# Fitting an antibody to a bacterial UPF0235 protein

Let's begin with an aspartate. It sits in a short loop between two strands, where it offers an antibody both a negative charge and a backbone to hydrogen-bond with. It belongs to our target, the bacterial UPF0235 protein IMF03_03240.

Here is the target: MSNQPESAVSTYVRDSDQGVVLKVQVQTRASRDEVVGPHGDALKIRITAAPVAGAANKHLLKFLAKKLKVARSQMSITSGATSRAKSIAIEGISAEEVRQRLTRKGFKI

And here is our starting antibody Fv: VH: QVQLQESGPGLVKPSQTLSLTCTVSAYSNSSRLRINWIRQHPGKGLEWIGYIRDSGSTKYNPSLKSRVTISRDTSKNQFSLKLSSVTAADTAVYYCARFELKKHGRSWGQGTTLTVSS VL: DIQMTQSPSSLSASVGDRVTITCRASQNIDNELAWYQQKPGKVPKPLIYSASNLQSGVPSRFSGSGSGTDFTLTISSLQPEDVATYFCHQGFYTPTTFGAGTKLELK

Co-folded model of the target and the binder:
């Protein structure tokens, strides 16, 4: 997958008035936490947490906060709290910074 | 919690430049900050004017772009709106606001009324 | 520019009634829709963000739903203090745009 700019298929992160919006698709009960890569209009992410309401979300946000070098208080799940498909709003970071921090060492966006 | 407060002259004459200030308080981290300006005409809906990021980057409503400048004071806790060549149609309550999500959500200032009158 | 069409423009309801206000965007805005309550002489008060998420401190009788182009604000049991004008606001496209408002009154 080459660097695919701005196609609707490859756009999992964008700027909006509420900050940066990151669309994710979450797979629980994985062997390790990892960013898998683009998957439709979302970024597929695997986490080790069980699919227990709240606990998986807390784990997901902790993992992403570390990857993005932001505080968890900068992040909010804005849709899909009980779904594998989620939208996460993130303050204090740009869409380009998100791409750079989530694309390193295995993926291009 | 971020607190926003607008200030301005209250009254300006036609053809003058409106100048308003948004003072941001309780902002204690180096997080990026985006300040929006919105106005509300008497008895009418709300109109987004534009924003400025803490980097100084701006974006304006195309309807006002030729007359508007949003800028940041070098002290970094104040932001200004200038609107040139005002007419009675610019009479409104002017707000500054943050729409980015934080622990407590969106923030608006209390607004400042501006009247354009001869 | 994205037009936000609110319905109805005004309505009257009794205390305890379920109230529904709708907002339609002229193009898909995903879930980037906010709802505000505004009382005379007051600043717009945020109620709902991202279509369905309740702002902190807002009573649980308020809820929001929808995605794409069609959105709804619901008050499950109207209280006297809910008399206000309600606005929707899209943040997906620039310029961000507001609905014209729905004026809610008591019968």
């Amino acid at each position: 997958m080459s660097n695919q700019p701005e196609s609707a298929v490859s756009t999992y992160v964008r700027d909006s008035d509420q900050g940066v919006v990151l669309k994710v698709q979450v797979q629980t009960r994985a062997s390790r936490d990892e960013v898998v890569g683009p998957h439709g209009d979302a970024l597929k992410i695997r986490i080790t947490a069980a699919p227990v309401a709240g606990a998986a979300n807390k784990h997901l946000l902790k993992f992403l906060a570390k990857k993005l070098k932001v505080a968890r208080s900068q992040m909010s799940i804005t849709s899909g709290a009980t779904s594998r498909a989620k939208s996460i709003a993130i303050e204090g970071i740009s869409a380009e910074e998100v791409r750079q921090r989530l694309t390193r060492k295995g993926f291009k966006i | 919690q971020v607190q926003l407060q607008e200030s301005g002259p209250g009254l300006v004459k036609p053809s003058q430049t409106l100048s308003l200030t948004c003072t941001v308080s309780a902002y204690s981290n180096s997080s990026r900050l985006r300040i929006n300006w919105i106005r509300q005409h008497p008895g009418k809906g709300l109109e987004w004017i534009g924003y400025i990021r803490d980097s100084g980057s701006t974006k304006y409503n195309p309807s006002l772009k030729s007359r508007v400048t949003i800028s940041r004071d070098t002290s970094k806790n104040q932001f200004s709106l200038k609107l040139s060549s005002v007419t009675a149609a610019d009479t409104a309550v002017y707000y500054c606001a943050r729409f980015e999500l934080k622990k407590h959500g969106r923030s608006w200032g209390q607004g400042t009324t501006l009247t354009v009158s001869s | 520019d994205i037009q936000m069409t609110q319905s109805p423009s005004s309505l009257s309801a009794s205390v305890g009634d379920r109230v529904t206000i709708t907002c339609r965007a002229s193009q898909n805005i995903d879930n980037e829709l906010a709802w505000y309550q505004q009382k005379p002489g007051k600043v717009p008060k945020p109620l709902i963000y991202s279509a369905s998420n309740l702002q902190s401190g807002v009573p649980s009788r308020f809820s929001g739903s929808g995605s794409g182009t069609d959105f709804t604000l619901t008050i499950s049991s109207l209280q006297p203090e809910d008399v206000a004008t309600y606005f929707c606001h899209q943040g997906f496209y620039t310029p961000t745009t507001f609905g014209a408002g729905t004026k809610l009154e008591l019968k």

All the structures and binding effects we discuss are computed, and none has been tested experimentally. Numbering runs sequentially along each chain. Antibody residues always carry VH or VL, and unprefixed residues are the target's.

Our aspartate is Asp17. In the starting model it forms a salt bridge with VH Arg106, lies against VH Phe99, and makes backbone hydrogen bonds with VH Glu100 and VL Gly91. On another loop, Glu91 pairs with VH Arg98.

This design is our first reference. A variant predicted to beat the reference replaces it; otherwise, its substitutions are dropped.

## Around the Asp17 loop

We start in CDR-L1 with VL p.Glu32Trp. The glutamate pairs with Arg14, hydrogen-bonds to Ser16 and touches Gln18, although it sits near the like charge of Asp17. If this substitution goes ahead, the reference is predicted to be by far the better binder. The model cannot place the variant reliably. In this setting, a bulky ring apparently fails to make up for the polar contacts.

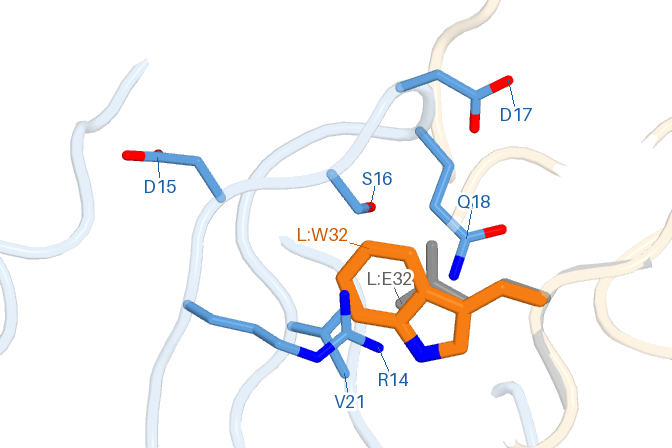
VL p.Glu32Trp is laid onto the reference pose, with the old side chain gray, the new one orange, and target residues including Arg14, Ser16 and Asp17 blue. Each close-up shows one of several predicted models, with close polar atoms joined by dashes; a bond that most other predictions lack is treated as absent in the text.

Over in CDR-H3, take VH p.Glu100Arg with VH p.Leu101Val. The glutamate bonds backbone to backbone with Asp17 and touches Gln18, Gly19 and Glu91; the leucine bonds likewise with Gln18 and touches Ala89. For this pair, the model expects binding to roughly hold, so the reference stays. The arginine pairs with Glu91 and reaches the Ser73 backbone, while the valine meets Gln18, Ser76, Thr78 and Ala89. Hydrogen bonds to Asp17, Gln18 and Glu91 disappear, so gains and losses may cancel.

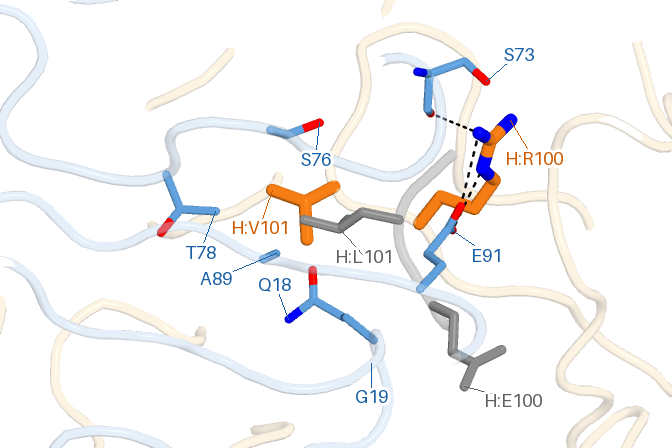
VH p.Glu100Arg and VH p.Leu101Val appear with Gln18, Ser73, Ser76, Ala89 and Glu91.

Next come VL p.Ser52Ile and VL p.Gly91Pro. The serine, in CDR-L2, has no lasting contact, while the glycine, in CDR-L3, bonds to the Asp17 backbone. The computed result is much weaker binding, and no dependable pose emerges. Proline restricts the backbone and lacks an amide hydrogen, which makes it a plausible culprit, but we cannot separate the two substitutions.

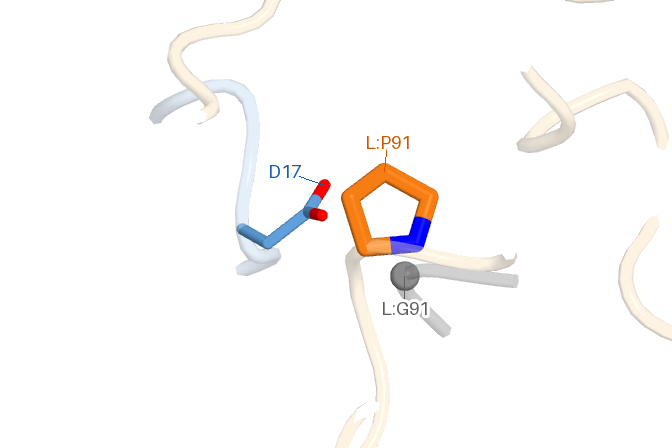
VL p.Gly91Pro is laid onto the reference pose beside Asp17.

Now consider VH p.Arg34Lys in CDR-H1, where the arginine hydrogen-bonds to the Ser16 backbone. If we make this swap, the reference is expected to remain far ahead. The variant's placement is uncertain. Lysine keeps the charge, so the position probably needs arginine's flat guanidinium group, with its spread of hydrogen-bond donors.

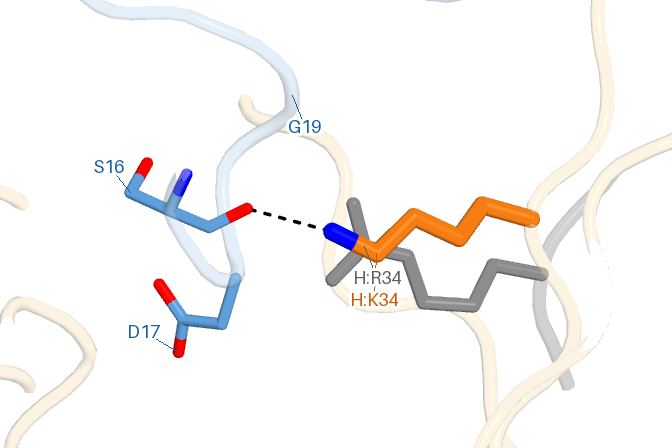
VH p.Arg34Lys is shown with Ser16, Asp17 and Gly19.

## Toward Glu91 and Asp15

What about VH p.Glu100Arg alone? Recall that the glutamate holds the Asp17 backbone and lies against Glu91. For this substitution, the model expects binding to fall. Opposite charges should attract, but there is no trustworthy pose to explain the result. The comparison with the earlier pair suggests that VH Val101 was compensating.

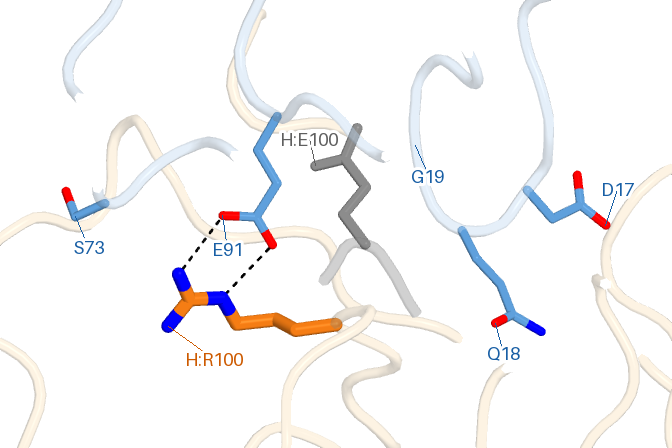
VH p.Glu100Arg is shown with Asp17, Gln18, Gly19, Ser73 and Glu91.

Now combine VH p.Glu100Arg with VH p.Arg53Tyr, which replaces a CDR-H2 arginine that only grazes Asp15. The computation gives much tighter binding, and this variant becomes our reference. The tyrosine lies along Gly92, Ile93 and Ser94 and hydrogen-bonds to the Ile93 backbone, while VH Arg100 pairs with Glu91. Elsewhere, VH Tyr51 and VH Lys59 engage Asp15, and VH Arg34 reaches the Asp17 backbone, although VL Asp30 releases Lys23 and VH Lys102 loses its bond to Glu91. Since VH Arg100 alone is unfavorable, the tyrosine appears decisive here, perhaps because a flat ring suits the exposed backbone around a glycine.

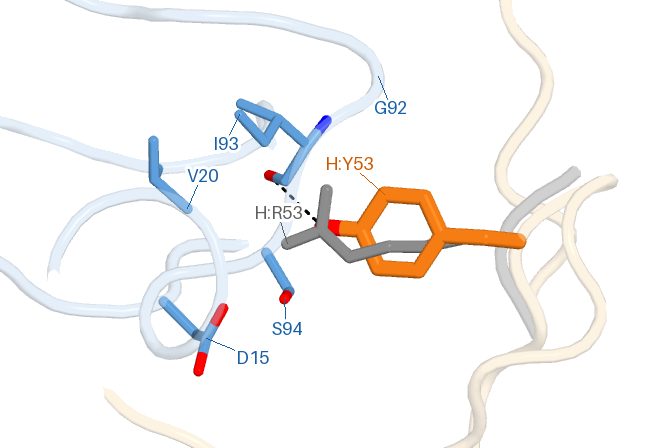
VH p.Arg53Tyr appears with Asp15, Gly92, Ile93 and Ser94, with the old binder laid onto the new pose.

Staying in CDR-H2, we come to VH p.Lys59Tyr. This lysine now forms a salt bridge with Asp15. If the tyrosine goes in, the reference is predicted to be the better binder. The ring merely brushes Asn3, and VH Tyr51 also loses its bond to Asp15. New contacts elsewhere, with Lys69 and Ala89, seem not to repay the loss of that carboxylate's partners.

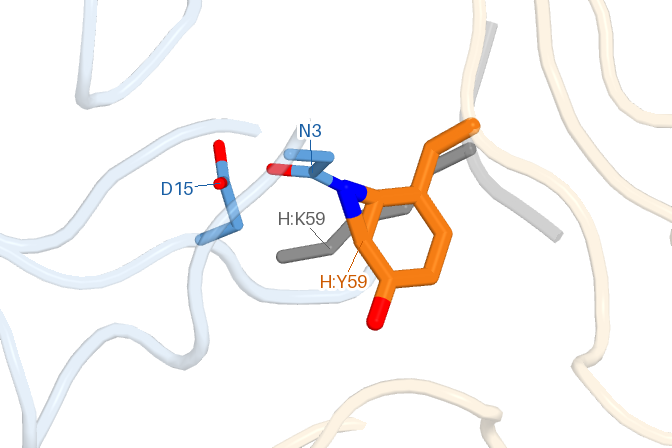
VH p.Lys59Tyr is shown with Asn3 and Asp15.

## CDR-H1 and the loop backbone

Our next variant carries VH p.Arg32Asn and VH p.Arg34Thr. The first arginine rests against Gly92; the second now bonds to the backbone of Ser16, Asp17 and Gly19. For these substitutions, the model expects binding to fall sharply. The asparagine finds a hydrogen bond to Gln74, but the threonine hardly reaches the target, and the CDR-H2 hydrogen bonds to Asp15 and Ile93 go. Threonine may be too short, though it is not tested alone.

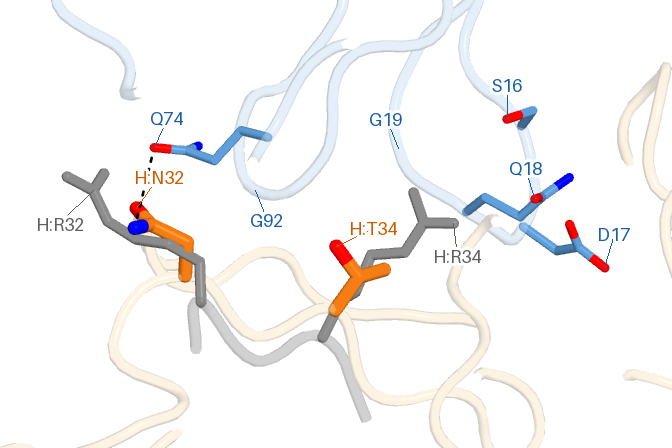
VH p.Arg32Asn and VH p.Arg34Thr appear with Ser16, Asp17, Gly19, Gln74 and Gly92.

Then we have VH p.Arg34Gln with VL p.Gly91Tyr. Both old residues hydrogen-bond to the backbone of the Asp17 loop. Computed binding is much weaker. The glutamine still bonds to Ser16 and Gly19, and VH Asn36 picks up Asp17, but the tyrosine only skims the loop and loses the glycine's bond. Either the missing arginine or the added bulk could be responsible.

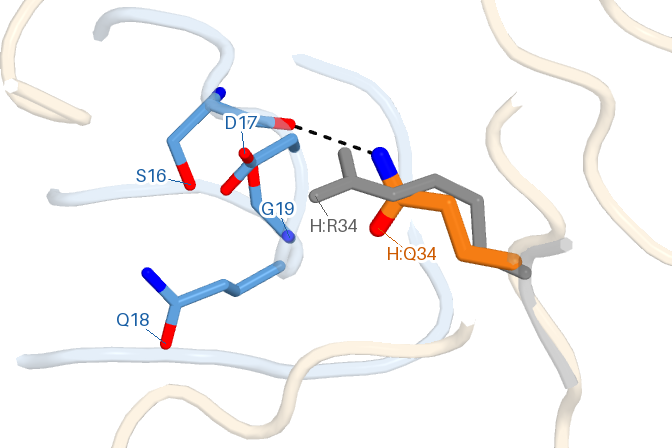
VH p.Arg34Gln is shown with Ser16, Asp17, Gln18 and Gly19.

## The strand faces and their neighboring charges

Let's return to VL p.Glu32Trp on our current reference. Here the glutamate still pairs with Arg14 and sits near Asp17, but no longer engages Ser16 or Gln18. If the substitution goes ahead, the reference is predicted to be outperformed, so we carry the tryptophan forward. Its ring covers Ser16, Val21, Thr78 and Ala89, plausibly burying a fairly nonpolar patch while removing the repulsion with Asp17. Notice that the same substitution has now given opposite answers. The intervening VH changes may have shifted the fit enough to accommodate the ring.

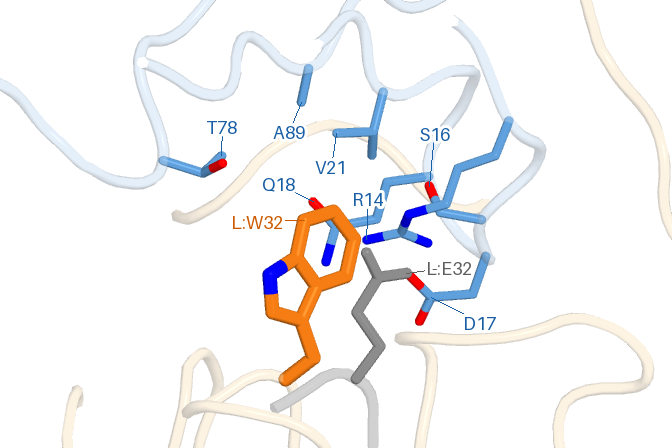
VL p.Glu32Trp is shown with Arg14, Ser16, Asp17, Val21, Thr78 and Ala89.

Back in CDR-H3, VH p.Arg100Ser and VH p.Arg106Tyr replace arginines that pair with Glu91 and Asp17, respectively. For this combination, the model expects a steep fall in binding. The serine scarcely meets Glu91, and the tyrosine touches Asp17 without balancing its charge. VH Arg98 takes up Glu91, but removing both positive charges probably costs too much against this acidic surface.

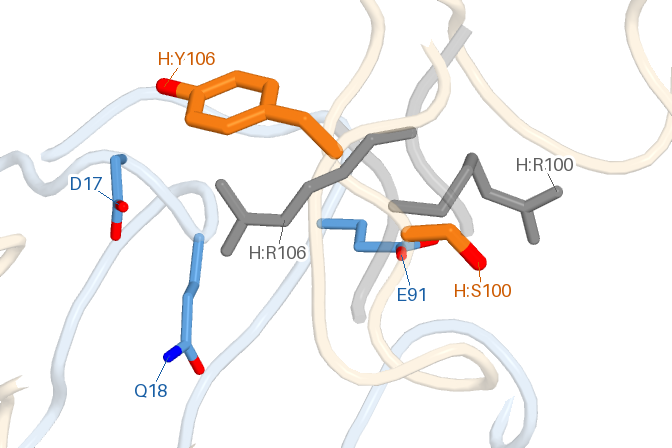
VH p.Arg100Ser and VH p.Arg106Tyr appear with Asp17, Gln18 and Glu91.

Now take VH p.Arg32Thr with VH p.Arg34His. At this stage, the first arginine engages Gly92 and Glu97, and the second holds the Ser16 and Asp17 backbone. The calculation gives much weaker binding. The threonine makes only glancing contact, and the histidine bonds to the Gln18 backbone instead. Again, a shorter side chain seems unable to reproduce the grip of VH Arg34, although both changes may contribute.

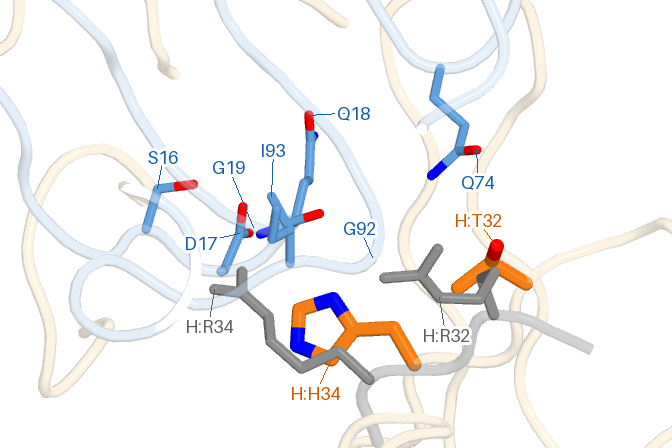
VH p.Arg32Thr and VH p.Arg34His appear with Ser16, Asp17, Gln18, Gln74 and Gly92.

Next, VH p.Arg32Asn comes with VH p.Leu101Val. The arginine has those same Gly92 and Glu97 contacts, and the leucine sits among Gln18, Gln74, Met75, Ala89 and Glu91. If both go in, the model has the variant beating the reference, and it takes over that role. The asparagine hydrogen-bonds to Gln74. The valine keeps the leucine's neighbors and adds Ser76 and Ile90, while the flanking CDR-H3 backbone gains bonds to Gln18 and Glu91. A smaller, branched side chain may let that loop settle closer. This fits our earlier hint about valine, though the present gain belongs to the pair.

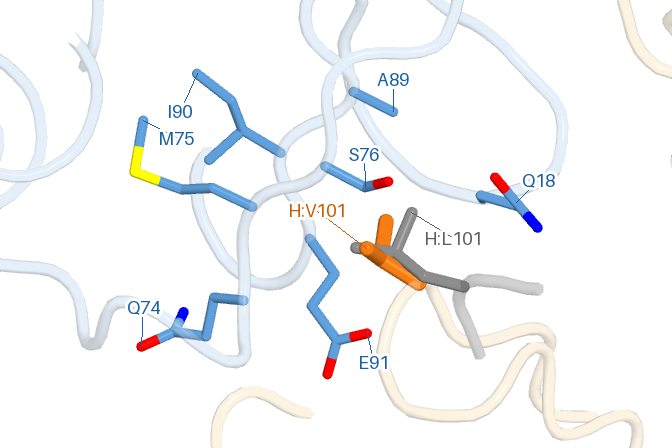
VH p.Leu101Val is shown with Gln18, Gln74, Met75, Ser76, Ala89, Ile90 and Glu91.

Consider VH p.Tyr53His with VH p.Val101Glu. The tyrosine lies along Gly92 to Ser94, and the valine occupies the site we just described. For this variant, the model expects binding to drop steeply, and it finds no convincing pose. Burying a carboxylate beside Glu91 is likely to be costly, and histidine may lack the tyrosine's reach, but we cannot apportion the effect.

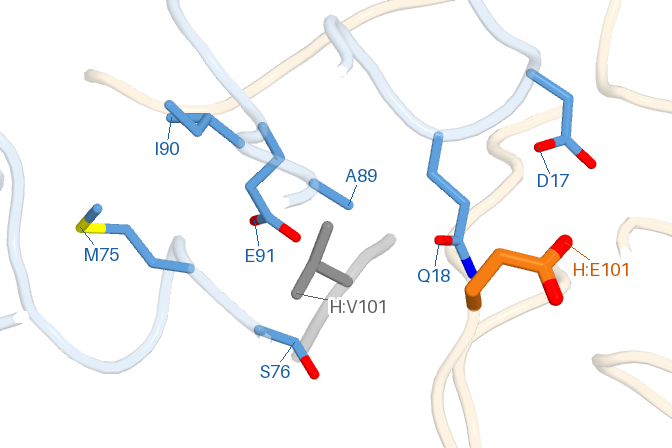
VH p.Val101Glu is laid onto the reference pose near Gln18, Met75, Ala89, Ile90 and Glu91.

## The stretch from Arg14 to Gly19

Here are VH p.Asn32Gly and VL p.Phe92Gly. The asparagine bonds to Gln74, while the CDR-L3 phenylalanine leans on Arg14 and shares a backbone hydrogen bond with it. Computed binding is essentially unaltered, and we keep the reference. VH Gly32 makes little contact, but VL Gly92 preserves the hydrogen bond, and VH Arg34 gains a salt bridge with Asp15. Either these side chains contribute little, or rearrangement covers their loss.

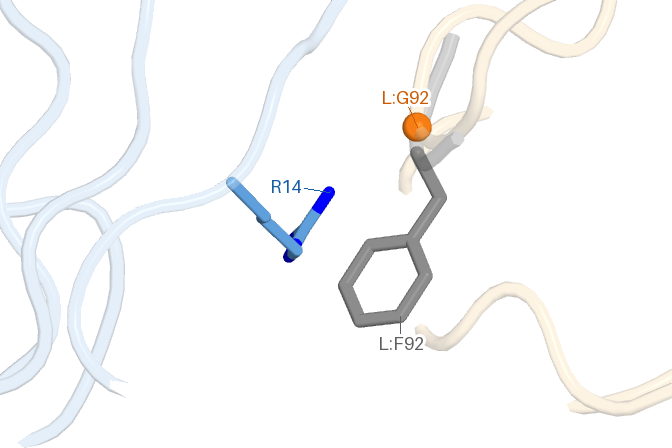
VL p.Phe92Gly is shown beside Arg14.

Now for VL p.Trp32Ser. The tryptophan spans Ser16 to Gln18, along with Val21, Thr78 and Ala89. If serine takes its place, the reference is predicted to bind far better. The serine finds no stable partner, and hydrogen bonds from VH to Gln74 and Glu91 also go. This single substitution suggests that the ring's broad coverage now supports the wider interface.

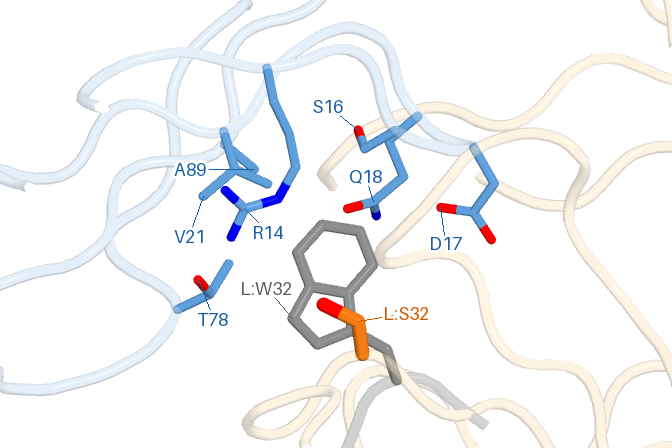
VL p.Trp32Ser is shown with Ser16, Asp17, Gln18, Val21, Thr78 and Ala89.

Take VH p.Arg106Asp with VL p.Tyr93Gln. The arginine pairs with Asp17, and the tyrosine rests against Arg14. For these changes, the model expects binding to stay about level, and the reference stands. The aspartate has no steady contact and the glutamine only brushes Asp15, while VL Trp32 and VL His89 pick up Arg14 and Asp17, respectively. That salt bridge therefore looks dispensable here, perhaps because other residues surround Asp17.

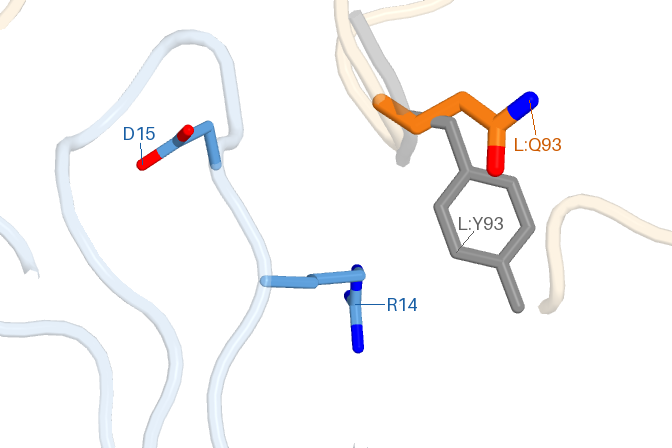
VL p.Tyr93Gln is shown with Arg14 and Asp15.

Now pair VH p.Arg34Thr with VH p.Lys59Tyr. The arginine holds the Ser16 and Asp17 backbone, and the lysine pairs with Asp15. Binding is computed to be much weaker, so the reference stays. With no reliable pose to inspect, we can only infer that losing both holds on this stretch is costly, in line with earlier variants at these positions.

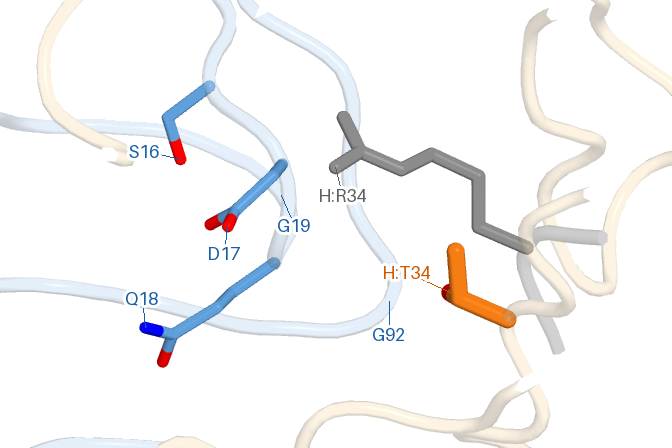
VH p.Arg34Thr is shown with Ser16, Asp17, Gln18, Gly19 and Gly92.

## The whole interface

Our best design carries VH p.Arg32Asn, VH p.Arg53Tyr, VH p.Glu100Arg, VH p.Leu101Val and VL p.Glu32Trp. Its interface is confidently modeled, and it is predicted to bind far better than the starting antibody.

Here is its sequence: VH: QVQLQESGPGLVKPSQTLSLTCTVSAYSNSSNLRINWIRQHPGKGLEWIGYIYDSGSTKYNPSLKSRVTISRDTSKNQFSLKLSSVTAADTAVYYCARFRVKKHGRSWGQGTTLTVSS VL: DIQMTQSPSSLSASVGDRVTITCRASQNIDNWLAWYQQKPGKVPKPLIYSASNLQSGVPSRFSGSGSGTDFTLTISSLQPEDVATYFCHQGFYTPTTFGAGTKLELK

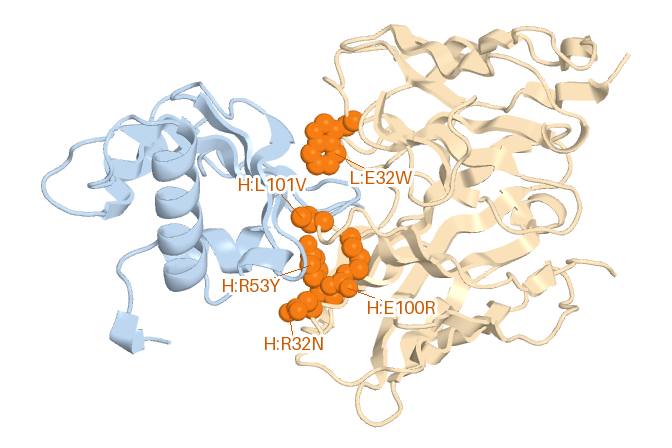
The final complex shows the target in pale blue and the binder in pale orange, with side chains that differ from the start as orange spheres.

So what does this target want? At the Asp17 loop, the predictions favor backbone recognition by VH Arg34: every variant that replaces it fares far worse, even with lysine. They also favor a positive partner for Asp15 in VH Lys59, and an aromatic hydrogen-bond donor, VH Tyr53, along Gly92 to Ser94. With that tyrosine present, VH Arg100 suits Glu91.

Against the strands, the predictions favor compact, nonpolar VH Val101 and, once the VH contacts are established, the broad ring of VL Trp32. There appears to be more freedom at VH positions 32 and 106 and VL positions 92 and 93.

They argue against shrinking that tryptophan or depriving Asp15 of its partners. On the less direct evidence of paired substitutions, they also favor keeping VL Gly91, avoiding an acid at VH position 101, and not removing both VH Arg100 and VH Arg106 from a loop that faces such an acidic site.